# Nanobody variants against an Alphaproteobacteria NUDIX hydrolase

The surface this nanobody covers on the Alphaproteobacteria NUDIX hydrolase combines largely hydrophobic strand residues, helical segments bearing several charges, and adjoining loops. All structures and binding effects described here are computed predictions, not laboratory measurements.

Target sequence: MRRCGEAPLKGVAYRDRPGAYGVLLLDGDVLLAAQNGALLLPGGGIDPGESPVRALHREVREETGWRIGAPARLAVFARYCWLPEYHYHARKVQHIYVARPIRPLGPPSEPDHVAVWMRAARAVDLLAVEGEARALEAALRRPRLSRP

Starting nanobody: EVQLVESGGGLVQPGGSLRLSCAASGFSFDDVQVIHWVRRAPGKGEELVARIIVEVSVTYYADSVKGRFTISADISKNTAYLQMNSLRVEDTAVYYCARTPFGGAADLDISSFDHWGQGTLVTVSS

The predicted pose of the binder on its target:
Amino acid sequence: MRRCGEAPLKGVAYRDRPGAYGVLLLDGDVLLAAQNGALLLPGGGIDPGESPVRALHREVREETGWRIGAPARLAVFARYCWLPEYHYHARKVQHIYVARPIRPLGPPSEPDHVAVWMRAARAVDLLAVEGEARALEAALRRPRLSRP
Amino acid sequence: EVQLVESGGGLVQPGGSLRLSCAASGFSFDDVQVIHWVRRAPGKGEELVARIIVEVSVTYYADSVKGRFTISADISKNTAYLQMNSLRVEDTAVYYCARTPFGGAADLDISSFDHWGQGTLVTVSS
């Protein structure tokens, strides 16, 4: 599994934290979440007993308020970080999907999150997480996931 | 030629306000993604004070200035602003405007900023 970002610290125990995140594309625009001045792919941790796809739908709804179409798998990477909210070191395993935003269902239910729309090509340079930027870039270099 | 020119610094009493401007030339805010305000207090290193992702007006503030400072940008005037309210003696510093080139993951890393203004001095003193 590809690692993005900093190497793990020596002598530190890291907890695996699998999550599902979406490259949410519509007509050359991307739907992102903004939190604390950072632009991020919408997504988050997979709850116990939850499939990655269900986690993606739930997290996108919570962070952006949007319904999305059927997601397709795009990439996976790991990054090592400190989670201040949970007070532990995590190996975040980010499962990246591509999906189409369908319609808004309401405001985001997560505090401190704002849904942001922008040109997808521009967002490649602005995403706060390197692995997320690379995943968006990869999605833009490929034909849309559509079939006759 | 890319230039960033800061203005609006000066002497102000504690509790006062100042508005800093950063006028850009040689590039358009339509083309530049992120503008930053950085300060350097006497005898101290650089501190990122605020930034704005201009296209989407997404902002960041250092904890030391949250609730007191506001960053903004006016694309039609190619100018960014820092409104500084409730100023304290510890806000005394030279304030610089800077921009980030491409590379989203380095957006809070001051060493990655490619163009800097000359700075404007803000002195907060009785």
């Amino acid at each position: 599994m590809r690692r993005c970002g900093e190497a793990p610290l020596k002598g530190v125990a890291y907890r695996d934290r699998p999550g599902a995140y979406g490259v949410l594309l519509l007509d050359g625009d991307v739907l992102l979440a903004a939190q604390n001045g950072a632009l991020l792919l919408p997504g988050g941790g997979i709850d116990p007993g939850e499939s990655p796809v269900r986690a993606l739908h739930r997290e996108v709804r919570e962070e952006t308020g949007w319904r999305i179409g059927a997601p397709a798998r795009l990439a996976v990477f790991a990054r090592y970080c400190w989670l201040p909210e949970y007070h532990y070191h995590a190996r975040k395993v980010q499962h990246i999907y591509v999906a189409r935003p369908i319609r808004p269902l309401g405001p985001p239910s997560e505090p401190d999150h704002v849904a942001v729309w922008m040109r997808a090509a521009r967002a490649v340079d602005l995403l706060a997480v390197e692995g997320e930027a690379r995943a968006l870039e990869a999605a833009l270099r490929r034909p849309r996931l559509s079939r006759p | 030629e890319v230039q960033l020119v800061e203005s609006g610094g000066g002497l102000v009493q504690p509790g006062g306000s100042l508005r800093l401007s950063c006028a850009a030339s040689g590039f358009s805010f339509d083309d530049v993604q992120v503008i930053h305000w950085v300060r350097r207090a006497p005898g101290k290193g650089e501190e990122l004070v605020a930034r704005i992702i201009v296209e989407v007006s997404v902002t960041y503030y250092a904890d030391s200035v949250k609730g007191r400072f506001t960053i903004s940008a006016d694309i039609s005037k190619n100018t960014a602003y820092l409104q500084m309210n409730s100023l304290r003696v510890e806000d005394t510093a030279v304030y610089y405007c800077a921009r980030t080139p491409f590379g989203g993951a380095a957006d809070l890393d001051i060493s990655s900023f490619d163009h800097w203004g000359q700075g404007t001095l803000v002195t907060v003193s009785s």

Residues are numbered sequentially along each chain, not by an antibody scheme. At the start, the binder's CDR2 lays I53, V56 and V58 on the hydrophobic patch and pairs E55 with target R122, while CDR3 meets target D125. Each variant is built on and compared with the template, the best design so far.

## Q to D at position 33 and E to Y at position 55

All told, this variant is predicted to bind far more weakly than the template. Binder Q33 originally rests against target L126, and binder E55 forms a salt bridge with target R122. Neither replacement can be placed reliably. Losing the charge pair or putting a carboxylate beside leucine could each be costly, and neither substitution is kept.

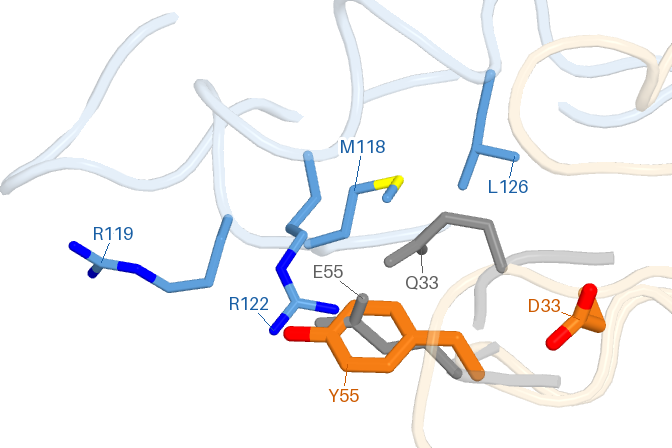
Q to D at position 33 and E to Y at position 55, with old side chains gray, new ones orange, and target M118, R119, R122 and L126 blue. These views use one predicted model apiece and draw its polar contacts as dashes; a bond that most other predictions lack is treated as absent in the text.

## G to R at position 104

On evaluation, this binder is expected to bind more strongly than the template. The CDR3 glycine shares a backbone hydrogen bond with target D125, whereas arginine brushes target D125, L127, A128, E130 and A133. Its longer reach may help, although such light contacts explain little. R104 enters the template.

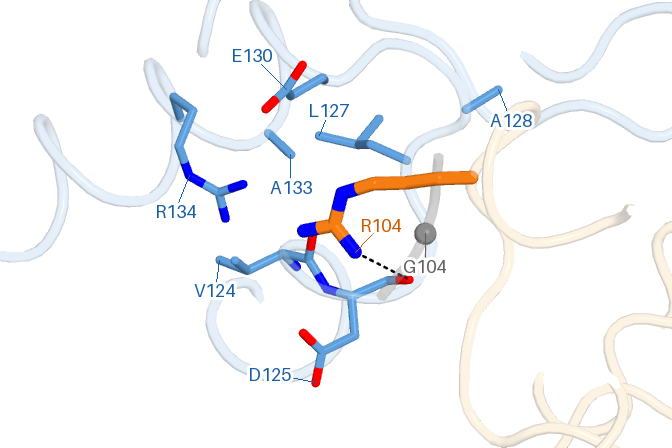
G to R at position 104, with target D125, L127, A128, E130 and A133.

## V to S at position 58 and R to H at position 104

In terms of predicted binding, this pair is a step backward. Serine trades valine's packing against target A34 and G37 for a hydrogen bond to the G37 backbone. Histidine replaces arginine's scattered contacts by leaning on target A128 and bonding to its backbone. The binder also shifts, and its I53 leaves target L126. The new polar contacts may not repay the lost packing, and the template stands.

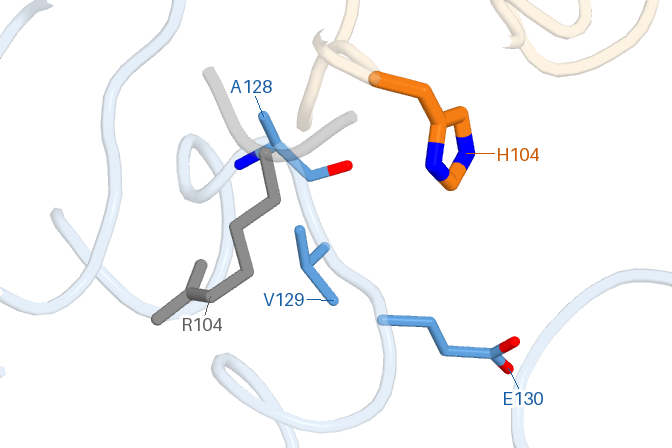
R to H at position 104 near target A128, V129 and E130, with the old binder overlaid on the new pose.

## D to W at position 30 and V to F at position 32

Set against the template, this variant has inferior modelled binding. Tryptophan preserves position 30's backbone hydrogen bond to target R122, but phenylalanine loses valine's contacts with target R122 and L126. The ring may be too large for that spot, though its effect is not isolated. Both CDR1 substitutions are dropped.

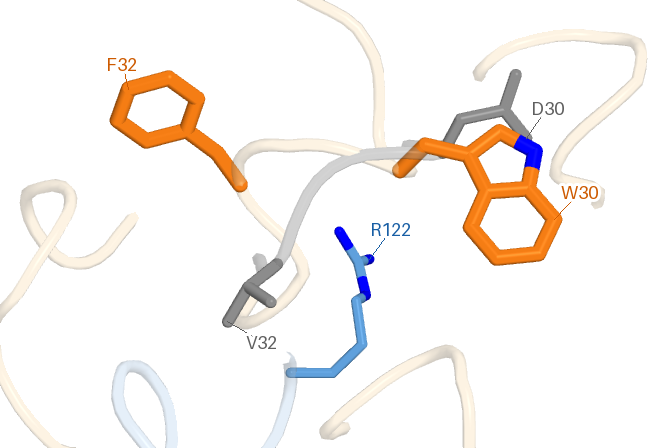
D to W at position 30 and V to F at position 32 with target R122, the old binder overlaid on the new pose.

## E to D at position 55

This substitution lowers predicted affinity. Glutamate both lies against target R122 and forms a salt bridge with it, while aspartate keeps only the bridge. Being a methylene shorter probably costs it the packing. The template retains E55.

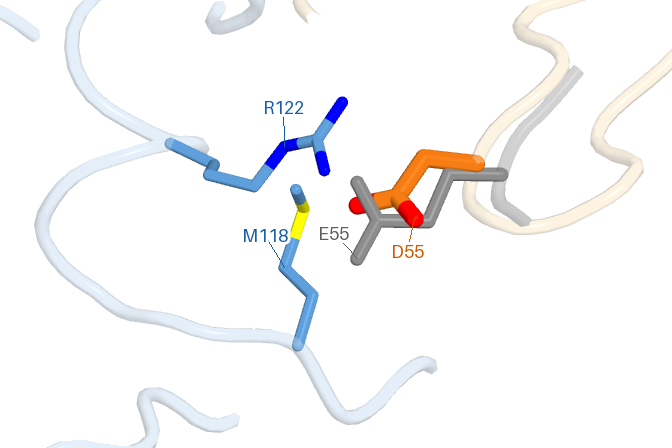
E to D at position 55, with target M118 and R122.

## V to L at position 58 and F to Y at position 102

With these substitutions in place, the model suggests that the nanobody binds worse. Leucine keeps valine's contacts with target A34 and G37 and adds target L39. Tyrosine loses phenylalanine's glancing contact with target D125. These changes do not clearly explain the decline, and neither substitution goes forward.

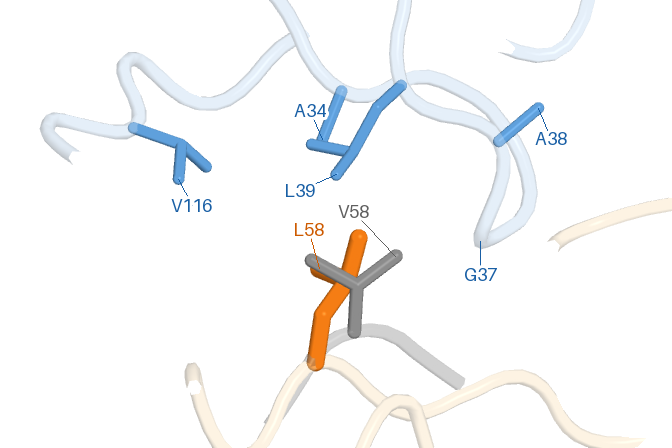
V to L at position 58, with target A34, G37, A38, L39 and V116.

## V to Y at position 56

Overall, this variant is computed to bind more weakly. Valine sits on target V116 and M118. Tyrosine instead reaches target M118 and L126 and hydrogen-bonds to the R119 backbone. Meanwhile, binder E55 and V58 lose their packing against target R122 and A34, respectively, suggesting that the ring unsettles its neighbours. V56 stays.

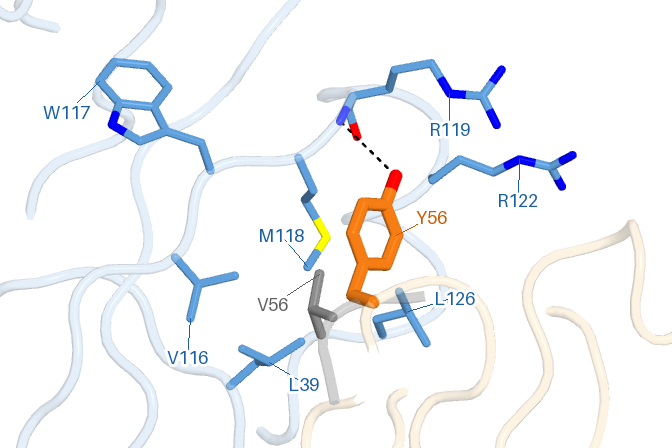
V to Y at position 56, with target V116, M118, R119, R122 and L126.

## L to F at position 108

Once evaluated, this binder is predicted to bind more strongly than the template. Leucine has no lasting contact with the target, whereas phenylalanine lies against target G37 and A38. These small residues plausibly leave an open surface for a flat ring. Binder A105 also gains packing and a backbone hydrogen bond with target E130. F108 joins R104 in the template.

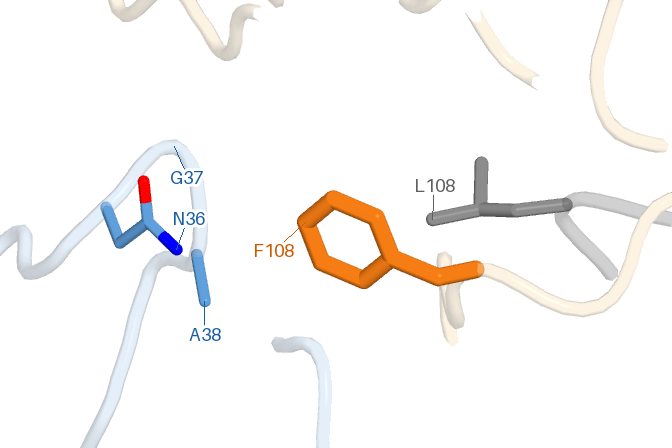
L to F at position 108, with target N36, G37 and A38.

## D to S at position 30

For modelled binding, this substitution is neither a clear gain nor a clear loss. Position 30 gives up its backbone hydrogen bond to target R122, and binder R51 and A105 lose their bonds to target G37 and E130. New bonds from binder G103 and R104 to the target backbone at V124 and D125 may compensate. The template keeps D30.

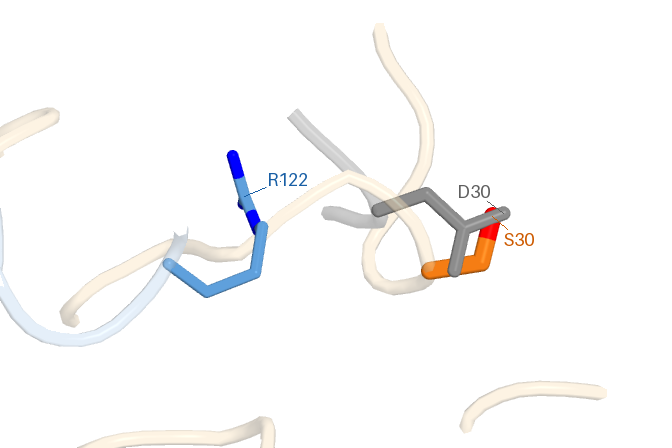
D to S at position 30, with target R122.

## A to P at position 105 and A to D at position 106

Compared with the template, this variant shows far inferior predicted binding. Binder A105 rests on target V129 and E130 and bonds to E130 through its backbone; proline only grazes target L127 and A128. Binder A106 touches target L126 and shares a backbone bond with L127; aspartate holds neither contact. Binder F108 also leaves target A38. Proline's rigidity and missing amide hydrogen may disrupt the loop, but aspartate could contribute. Both are discarded.

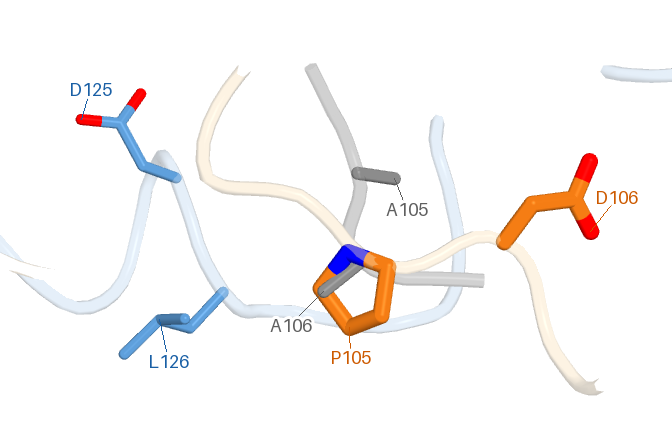
A to P at position 105 and A to D at position 106 with target D125 and L126, the old binder overlaid on the new pose.

## A to E at position 106 and D to S at position 107

Together, these substitutions raise computed affinity. Neither new residue contacts the target consistently, so binder A106's hold on target L126 and L127 is gone, as is binder D107's light touch on target A128. Binder A105 also releases target E130.

In exchange, binder G103 gains a backbone hydrogen bond with target D125, and binder R104 bonds to the backbone of target V124 and L127. The benefit seems indirect, perhaps through a rearranged CDR3, and cannot be assigned to either substitution alone. Both enter the template.

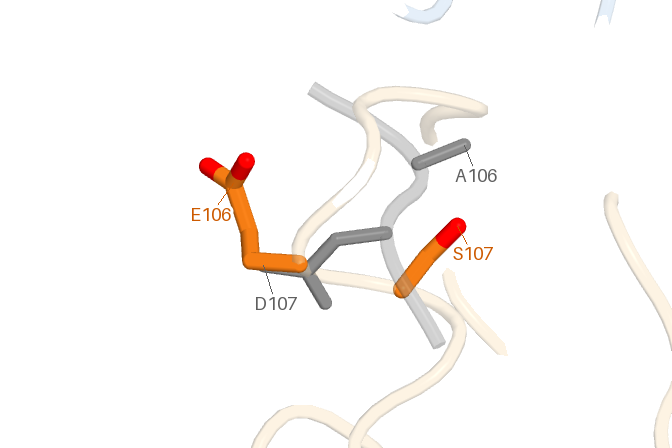
A to E at position 106 and D to S at position 107, with the old binder overlaid on the new pose and no target residue near enough to draw.

## V to Y at position 58

With tyrosine here, the nanobody is expected to bind far worse. Like valine, it contacts target A34 and G37, and it adds a hydrogen bond to the G37 backbone. Binder Y60 now meets that glycine too, while binder F108 loses it. Crowding is a possible cause, though the contacts hardly account for so large a drop. V58 remains.

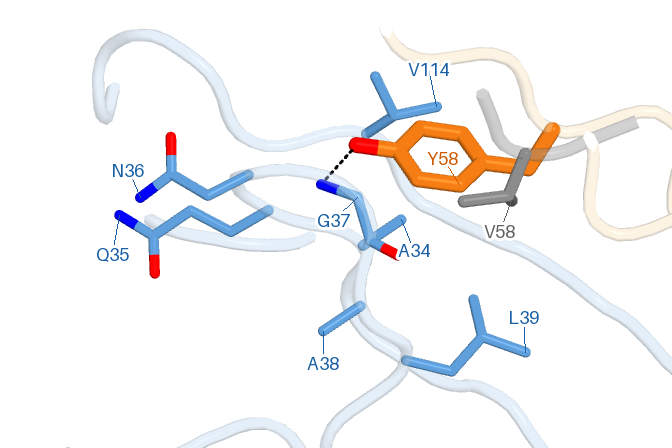
V to Y at position 58, with target A34, N36, G37, A38 and L39.

## E to D at position 55 on the current template

All told, predicted binding is about the same as the template's. Aspartate again keeps the salt bridge to target R122 without glutamate's packing there. This time it also rests on target M118 and L126, and binder V56 gains target L39, which may offset the penalty seen earlier. E55 is retained.

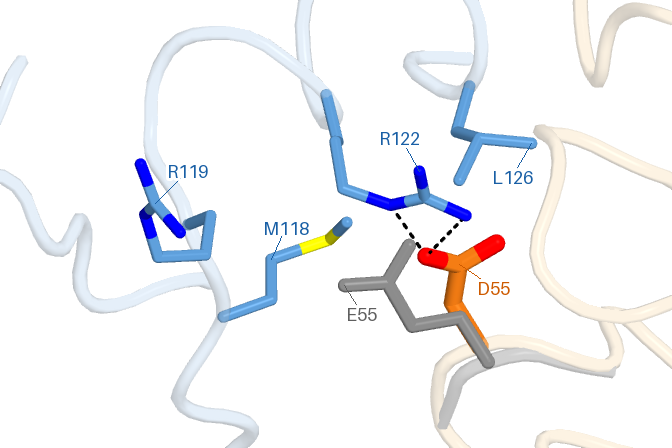
E to D at position 55, with target M118, R119, R122 and L126.

## F to S at position 102 and G to V at position 103

In the model's evaluation, this binder binds far more weakly than the template. Serine loses phenylalanine's faint contacts with target D125 and L126. Valine meets target L126 but forfeits glycine's backbone bond with target D125. Farther away, binder I53 separates from target L39 and L126. The loop may need glycine's conformational freedom, though the paired change leaves this uncertain. Neither is adopted.

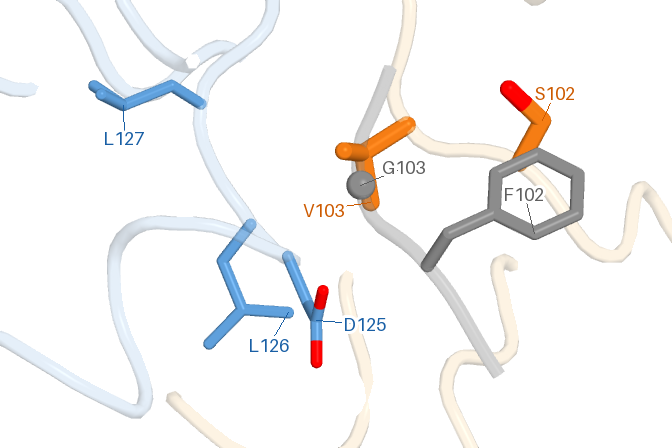
F to S at position 102 and G to V at position 103, with target D125, L126 and L127.

## I to T at position 53

In terms of predicted binding, this is a large step backward. Isoleucine sits against target L39 and L126, whereas the smaller, more polar threonine only skims them and target G37. Binder D30, R51 and G103 also lose hydrogen bonds to the target, suggesting that this hydrophobic contact steadies the wider interface. I53 stays.

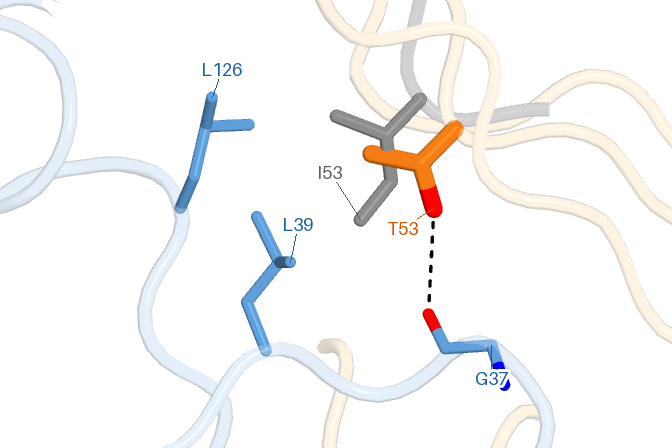
I to T at position 53, with target G37, L39 and L126.

## The resulting design

The best design carries G to R at position 104, A to E at position 106, D to S at position 107 and L to F at position 108. It is predicted to bind far better than the start, with a confidently modelled interface.

Final nanobody: EVQLVESGGGLVQPGGSLRLSCAASGFSFDDVQVIHWVRRAPGKGEELVARIIVEVSVTYYADSVKGRFTISADISKNTAYLQMNSLRVEDTAVYYCARTPFGRAESFDISSFDHWGQGTLVTVSS

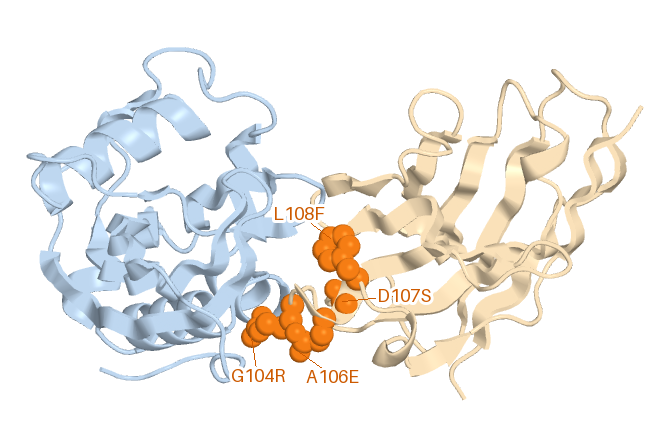
The whole final complex, with the target pale blue, the binder pale orange and side chains that differ from the start as orange spheres.

## What the target wants from a binder

The predictions favor branched aliphatic side chains in CDR2: I53 against target L39 and L126, V56 against target V116 and M118, and V58 against target A34 and G37. They favor an acid at binder position 55 opposite target R122, with glutamate more dependable than aspartate.

In CDR3, the favored contacts largely involve the target's backbone. Binder G103 bonds to target D125, binder A105 to target A128, and the long arginine at 104 to target V124, D125 and L127, despite the like charge of nearby target R134. An aromatic ring at 108 covers target G37 and A38, while binder E106 and S107 appear to help indirectly as a pair.

The predictions argue against tyrosine at 56 or 58 and threonine at 53. Paired substitutions also cast doubt on phenylalanine at 32, valine at 103 and proline at 105. On the hydrophobic patch, an added hydrogen bond does not appear to make up for disturbed packing.